Student: One arginine sits in a target loop, amid a run of mostly hydrophobic residues facing the antibody. What protein does it belong to? Here is the target: MMRTPTPLILLLCCLLSACGGTAETANPHPSAMPEQASPPKALTDVSGQVLDQLGNPLPGVIVTPIPTGSHPVALPRIVRYTDANGKFTWPVPPGTYDFTFQCNGYLGQRISVDTTKTKAPITVRLMPAK

And here is the starting Fv: VH: QVQLVQSGAEVKKPGSSVKVSCKASGGSFSNSGISWVRQAPGQGLEYLGWIYPVNGYTKYNEKFKGRVTITADKSTSTAYMELSSLRSEDTAVYYCARYSLTDDPSDDNEYWGQGTMVTVSS VL: DVVMTQSPLSLPVTLGQPASISCRSSQSLLFSDGNTYLYWFQQRPGQSPRRLIYKASNRDSGVPDRFSGSGSGTDFTLKISRVEAEDVGVYYCMQGLYLQSTFGQGTKLEIK

Co-folded model of the target and the binder:
Amino acid sequence: MMRTPTPLILLLCCLLSACGGTAETANPHPSAMPEQASPPKALTDVSGQVLDQLGNPLPGVIVTPIPTGSHPVALPRIVRYTDANGKFTWPVPPGTYDFTFQCNGYLGQRISVDTTKTKAPITVRLMPAK
Amino acid sequence: QVQLVQSGAEVKKPGSSVKVSCKASGGSFSNSGISWVRQAPGQGLEYLGWIYPVNGYTKYNEKFKGRVTITADKSTSTAYMELSSLRSEDTAVYYCARYSLTDDPSDDNEYWGQGTMVTVSS
Amino acid sequence: DVVMTQSPLSLPVTLGQPASISCRSSQSLLFSDGNTYLYWFQQRPGQSPRRLIYKASNRDSGVPDRFSGSGSGTDFTLKISRVEAEDVGVYYCMQGLYLQSTFGQGTKLEIK
């Protein structure tokens, strides 16, 4: 079957990652089906693009949401990476977060996000570490 | 191959502190999470907390009421767990565990240190 | 906190016979990405814990195929199709969806 041509292109993007992380090939979106005891809450996408100091996209940047609110959220212990165009999408439960951005050779960044207030994609610029 | 080596056994008096180290070799320290788990004699596993060395963020089990501090030193690939105001109930084997933060099935392994016995006695 | 409840807590089994361990979570462990963040660990006597199963049903590298995990949402099962002497130990389930991960009480498997 020919659903999609190319995991191959996405693999090449991962191999070309500037930051040592793997560029993500897809944005898993919840197809959530409530389970018996506690159905999952609706998710909100936090999205954006990470660029270097010259405005070039940075693939393979590690993007980590850290919840900062007072109540617990369901958030698995994983990170996501920027794609070949430096873009990321993080589906998170509604709430407040510190999003961190880490890339080898660059100074890290931290952006505070309140999913009820921040609707537009975030632009993040990383400066070289030296 | 990833290997975690913990510091040696300790005997402590009540009210003091202990700091256990966990040195990782092999694999990427920065792309991992480090968890600390303890086991009192004859008891089950109890989670203490977790750190992402890449950004230094931690989460702690609220049972310990701020007595636990977890840190990481990326330059030495070493994580630390410090437990303060020790009580006899804190006598346990303390484990560190490393897990991958990636969603890649080929890199979804978990490794445990050998454990560090901490004995709290008067 | 998410409570993980195992049954039975003690499991004597005859060599070569199947064994089954249940784990119930007080919260659904199904996340919106389609994954279920339930893990199974084995601790042999005198050893560190070892992960057997990740994300409910996936065996770790080097885990014999006689071990299998199943279940969804809140109810999970670890099965051993044919118990061997080396399977003696304590088995734990763990949830990894809520950031303060929690373990079940453990199930001690013994050869009778």
């Amino acid at each position: 079957m020919m659903r999609t041509p190319t995991p191959l292109i996405l693999l090449l993007c991962c191999l070309l990652s500037a930051c040592g992380g793997t560029a993500e090939t897809a944005n898993p979106h919840p197809s959530a089906m409530p389970e018996q005891a506690s159905p999952p809450k609706a998710l909100t996408d936090v999205s954006g693009q990470v660029l270097d100091q010259l405005g070039n996209p940075l693939p393979g940047v590690i993007v980590t949401p850290i919840p900062t609110g007072s109540h617990p959220v369901a958030l698995p212990r994983i990170v996501r990476y920027t794609d070949a165009n430096g873009k990321f999408t993080w589906p998170v439960p509604p709430g407040t977060y510190d999003f961190t951005f880490q890339c080898n050779g660059y100074l890290g960044q931290r952006i505070s996000v309140d999913t009820t207030k921040t609707k537009a994609p975030i632009t993040v610029r990383l400066m070289p570490a030296k | 191959q990833v290997q975690l080596v913990q510091s040696g056994a300790e005997v402590k008096k009540p009210g003091s502190s202990v700091k256990v180290s966990c040195k990782a070799s092999g694999g990427s320290f920065s792309n991992s999470g480090i968890s600390w788990v303890r086991q009192a004699p004859g008891q089950g596993l109890e989670y203490l907390g977790w750190i992402y060395p890449v950004n230094g963020y931690t989460k702690y089990n609220e049972k310990f009421k701020g007595r636990v501090t977890i840190t990481a030193d990326k330059s030495t690939s070493t994580a630390y767990m410090e437990l303060s105001s020790l009580r006899s109930e804190d006598t346990a084997v303390y484990y560190c565990a490393r897990y991958s933060l990636t969603d890649d099935p080929s890199d979804d392994n978990e490794y445990w240190g050998q454990g560090t016995m901490v004995t709290v006695s008067s | 906190d998410v409570v993980m409840t195992q049954s039975p807590l003690s499991l004597p089994v005859t060599l070569g016979q199947p064994a089954s361990i249940s784990c119930r979570s007080s919260q659904s462990l199904l996340f919106s990405d389609g994954n279920t963040y339930l893990y199974w660990f084995q601790q042999r006597p005198g050893q560190s814990p070892r992960r057997l199963i990740y994300k409910a049903s996936n065996r770790d590298s080097g885990v014999p195929d006689r071990f299998s995990g199943s279940g969804s949402g809140t109810d999970f099962t670890l099965k051993i199709s044919r118990v061997e002497a080396e399977d003696v130990g304590v088995y734990y389930c763990m949830q990894g969806l809520y950031l303060q991960s929690t373990f079940g009480q453990g199930t001690k498997l013994e050869i009778k």

Tutor: It is a carboxypeptidase regulatory-like domain-containing protein from Laceyella. All structures and outcomes here are model predictions, untested by experiment. Numbering is sequential along each chain; antibody residues carry VH or VL, and the rest are the target's. Each round is compared with the parent, the best design so far.

Student: Suppose VH T102S is introduced. What happens to binding?

Tutor: Predicted binding stays put, and the parent stands. This CDR-H3 threonine only grazes target Y81, so little seems lost when serine makes no lasting contact.

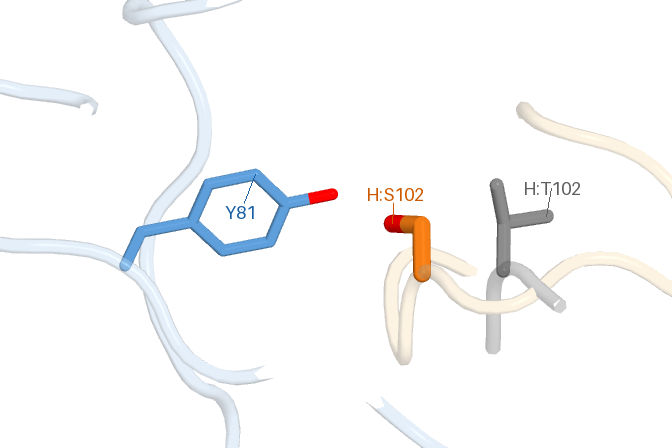
VH T102S is shown near Y81, with the old side chain gray, the new one orange and target residues blue. Here and below, any dashes link polar atoms that lie close in one sampled model; only those that persist from model to model count as bonds in the text.

Student: Does VL S101D improve recognition of the target?

Tutor: Yes, predicted recognition improves, and this becomes the parent. The CDR-L3 serine only brushes R77, whereas aspartate forms a salt bridge with it, the likely source of the gain. The pose shifts: VH W50 meets R77, and the backbone hydrogen bond to L75 passes from VL L97 to VL L99.

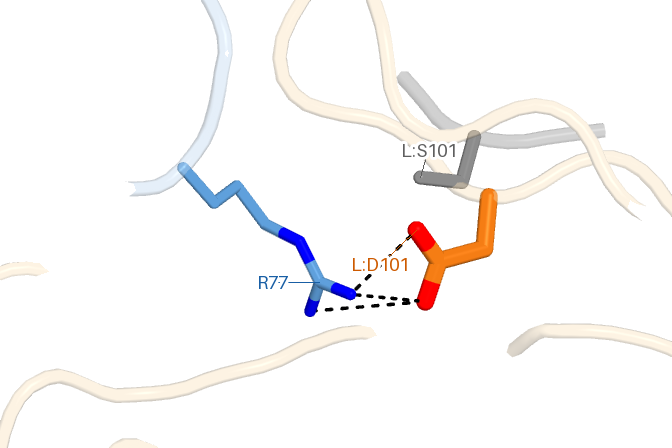
VL S101D is shown with target R77.

Student: How would you classify the effect of VH N55V + VH L101A + VL L99V?

Tutor: Binding is predicted to decrease, so the parent stays. In CDR-H2, valine still touches T100 but cannot keep asparagine's hydrogen bond. In CDR-H3, alanine loses leucine's packing and backbone bond with V79. In CDR-L3, valine gives up close contact with P67, L75 and R77, and the backbone bond to L75. The pose also moves, and no single replacement can be blamed.

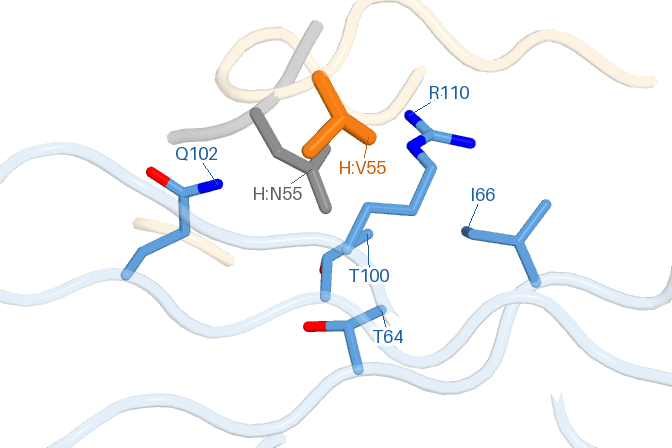
VH N55V is shown with target T64, I66, T100, Q102 and R110.

Student: Would VH N31L make a stronger or weaker candidate?

Tutor: Neither; it seems equivalent in the model and is not kept. The CDR-H1 asparagine skims G20, G21, I62 and Y81. Leucine settles against I62, a reasonable hydrophobic match that brings no clear benefit.

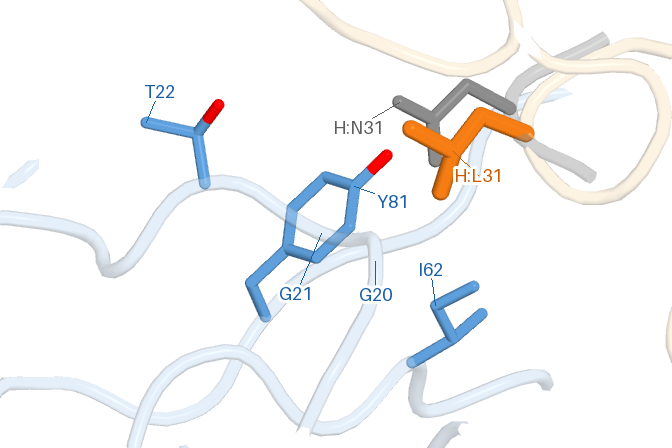
VH N31L is shown with target G20, G21, T22, I62 and Y81.

Student: Tell me whether VH S28N binds better or worse than the parent.

Tutor: Neither; computed binding looks about equal, so serine stays. It has no stable contact from CDR-H1, while asparagine hydrogen-bonds to the G20 backbone. Losing the bond between VL L99 and L75 may offset that.

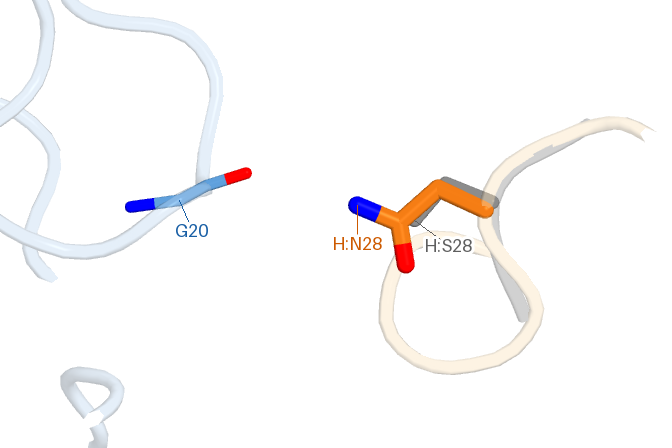
VH S28N is shown with target G20.

Student: What happens if VH T102S is introduced into the current parent?

Tutor: Predicted binding again holds level, and the parent is retained. Threonine now rests against Y81 and serine hardly reaches it, suggesting that this contact is worth little.

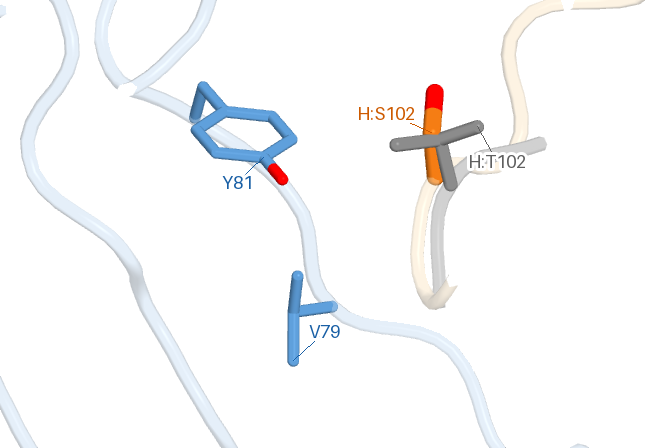
VH T102S is shown with target V79 and Y81.

Student: Does VH Y52L confer better recognition?

Tutor: No; modelled recognition is unaffected, and tyrosine stays. Its ring in CDR-H2 lies against T64, while leucine only brushes T64 and V79. That packing appears dispensable.

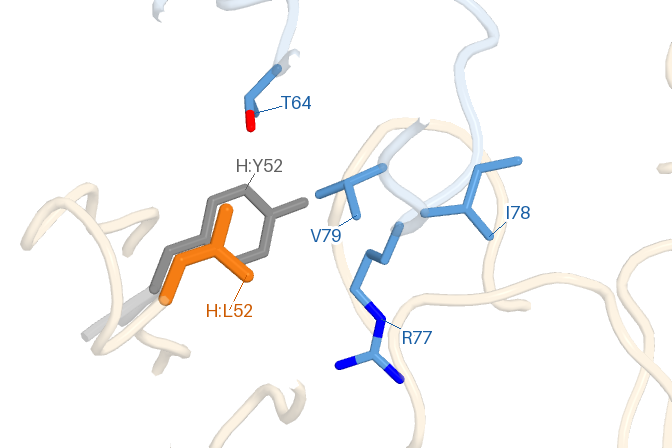
VH Y52L is shown with target T64, R77, I78 and V79.

Student: Is binding increased, decreased or unchanged with VL F31V?

Tutor: Unchanged, by prediction, so it is not carried forward. The CDR-L1 phenylalanine covers A74 and P76; valine meets K41 and L43 instead. VL Q27 and VL L30 gain hydrogen bonds to K41, while VL S32 loses L43. It looks like an even trade.

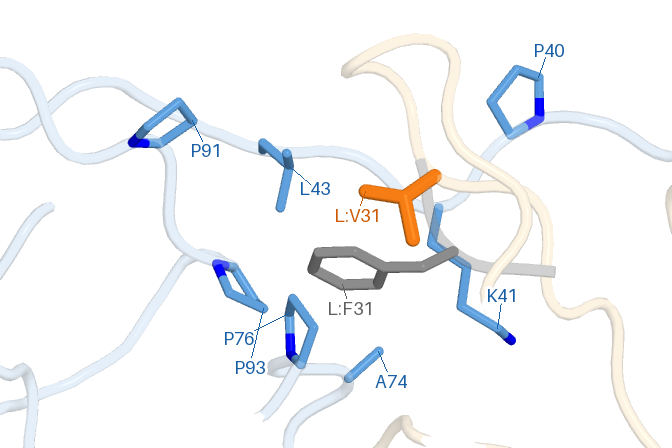
VL F31V is shown with target residues including P40, K41, L43, A74 and P76.

Student: Would VH N31L + VH P53V + VH Y99K be stronger or weaker?

Tutor: Stronger, the model suggests, and all three enter the parent. Leucine again lies against I62, while neither proline nor valine at VH 53 holds a target contact. In CDR-H3, tyrosine's packing and hydrogen bond with R77 give way to a nearby positive charge, normally unfavorable. The pose shifts, and VH Y52 gains I66. These contacts do not readily explain the improvement. Since VH N31L alone is neutral, at least one of the others presumably contributes.

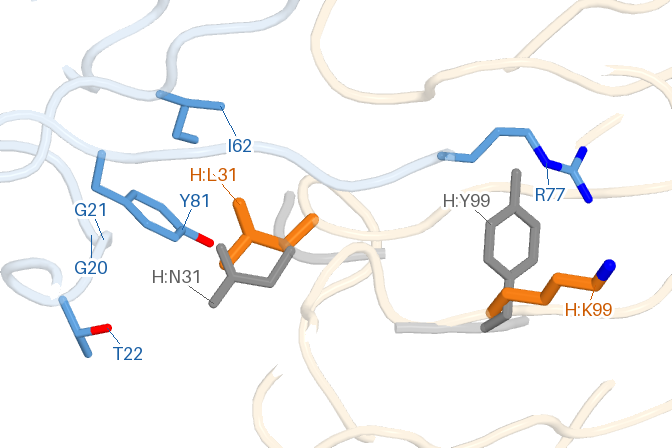
VH N31L and VH Y99K are shown with target G20, G21, T22, I62, R77 and Y81.

Student: Does VH Y52A leave binding better or worse?

Tutor: Neither; expected binding is about equal, and the parent stands. Alanine gives up the ring's contacts with T64, I66 and R77, and VL F31 loses A74. Together with the leucine result, this suggests that a residue can touch plenty yet contribute little.

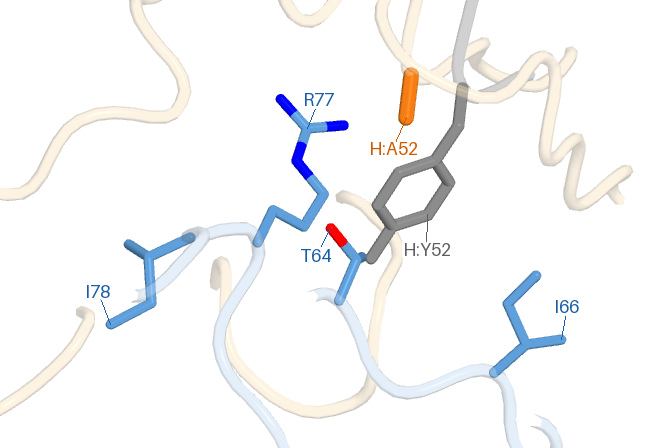
VH Y52A is shown with target T64, I66, R77 and I78.

Student: Suppose VH N109F goes in. What happens?

Tutor: Predicted binding increases, giving a new parent. The CDR-H3 asparagine has no persistent contact, and phenylalanine only grazes R77. However, VH K99 and VH L101 now press against R77, and VH Y57 against D98, although VL S32 lets go of K41 and L43. The benefit may be indirect, with the bulky ring helping to shape the loop around the arginine.

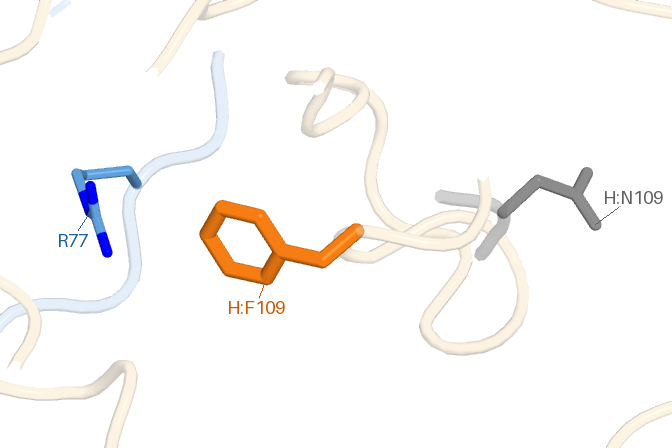
VH N109F is shown with target R77, the old binder laid onto the new pose.

Student: Does VH L31I + VH S100E + VH L101I improve recognition?

Tutor: No, predicted recognition worsens sharply, and the parent stays. VH I31 has only a loose touch on I62, and VH E100 loses serine's faint contact with R77. VH I101 forfeits leucine's packing with R77 and V79 and the backbone bond to V79. The pose shifts, and VH Y57 loses D98 and T100. Isoleucine branches closer to the backbone and may fit poorly, but the three effects cannot be separated.

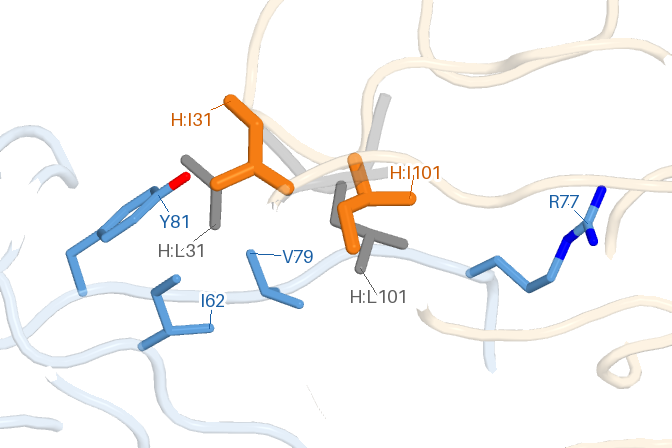
VH L101I and VH L31I are shown with target I62, R77, V79 and Y81, the old binder laid onto the new pose.

Student: How would you classify VH V54Y?

Tutor: Computed binding is greatly decreased, so valine stays. From CDR-H2 it fits against I62 and Q102. Tyrosine keeps both, adds T64 and V79, and hydrogen-bonds to T64. Yet VH N55 loses its packing with T100, and VH Y57 its packing and hydrogen bond with D98. The larger ring probably displaces its neighbors from the strand.

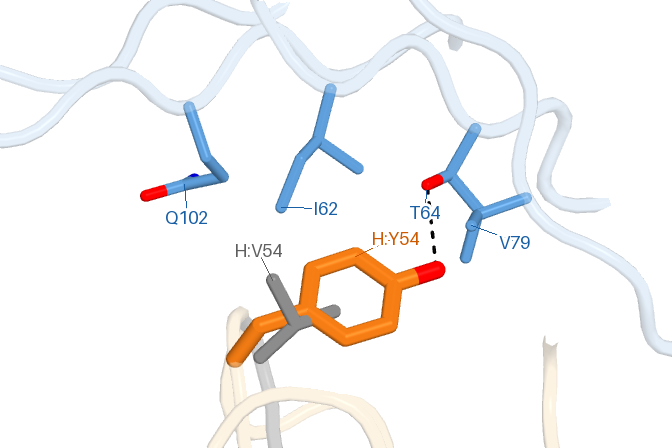
VH V54Y is shown with target I62, T64, V79 and Q102, the old binder laid onto the new pose.

Student: Would VL D101P be a stronger or weaker candidate?

Tutor: Far weaker, according to the prediction, so aspartate stays. Proline touches R77 but cannot form the salt bridge, and it constrains the backbone. In the shifted pose VH D108 pairs with R77 instead, while CDR-H2 loses contacts with I62, D98 and T100. Since serine also trails aspartate, a negative charge at this particular position seems to matter.

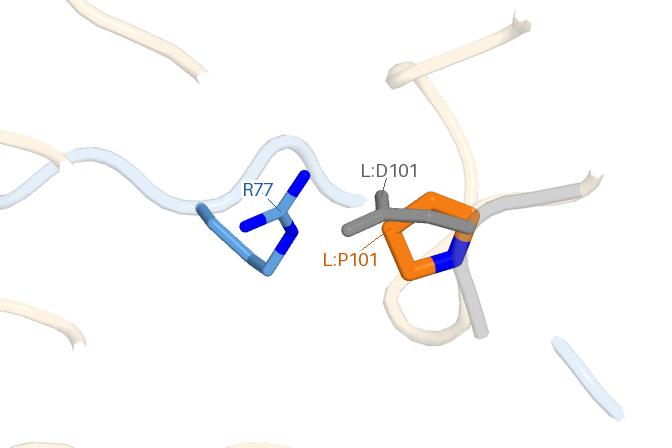
VL D101P is shown with target R77, the old binder laid onto the new pose.

Student: Which design is best overall?

Tutor: The one carrying VH N31L + VH P53V + VH Y99K + VH N109F + VL S101D. It is predicted to bind far better than the start, with a confidently modelled interface. Its sequences are: VH: QVQLVQSGAEVKKPGSSVKVSCKASGGSFSLSGISWVRQAPGQGLEYLGWIYVVNGYTKYNEKFKGRVTITADKSTSTAYMELSSLRSEDTAVYYCARKSLTDDPSDDFEYWGQGTMVTVSS VL: DVVMTQSPLSLPVTLGQPASISCRSSQSLLFSDGNTYLYWFQQRPGQSPRRLIYKASNRDSGVPDRFSGSGSGTDFTLKISRVEAEDVGVYYCMQGLYLQDTFGQGTKLEIK

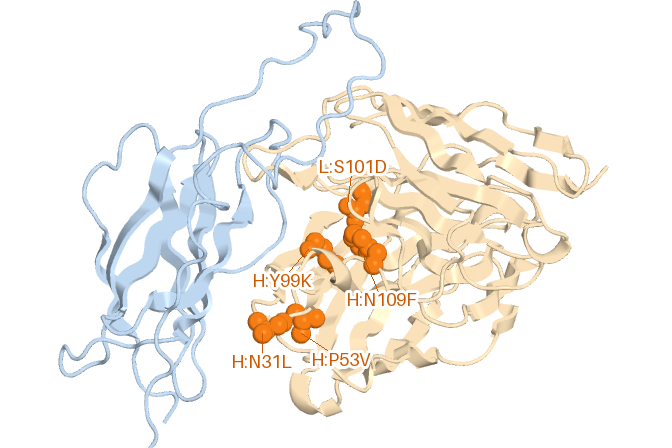
The whole final complex is shown with the target pale blue, the binder pale orange and side chains that differ from the start as orange spheres.

Student: So what does this target want from a binder?

Tutor: The predictions favor surrounding R77, with aspartate at VL 101 for its charge and VH W50, VH K99, VH L101 and VL L99 packed around it. Phenylalanine at VH 109 appears to help indirectly. The flanking loop suits hydrophobic side chains and backbone hydrogen bonds, with VL L97 pairing with L75 and VH L101 with V79. On the strands, they favor a compact valine at VH 54, alongside VH N55 and VH Y57 hydrogen-bonding to T100, D98 and R110. VH 28, VH 52, VH 102 and VL 31 tolerate the replacements tried. The predictions argue against a bulky ring at VH 54, proline at VL 101, and combinations that replace VH L101, even when new contacts appear elsewhere.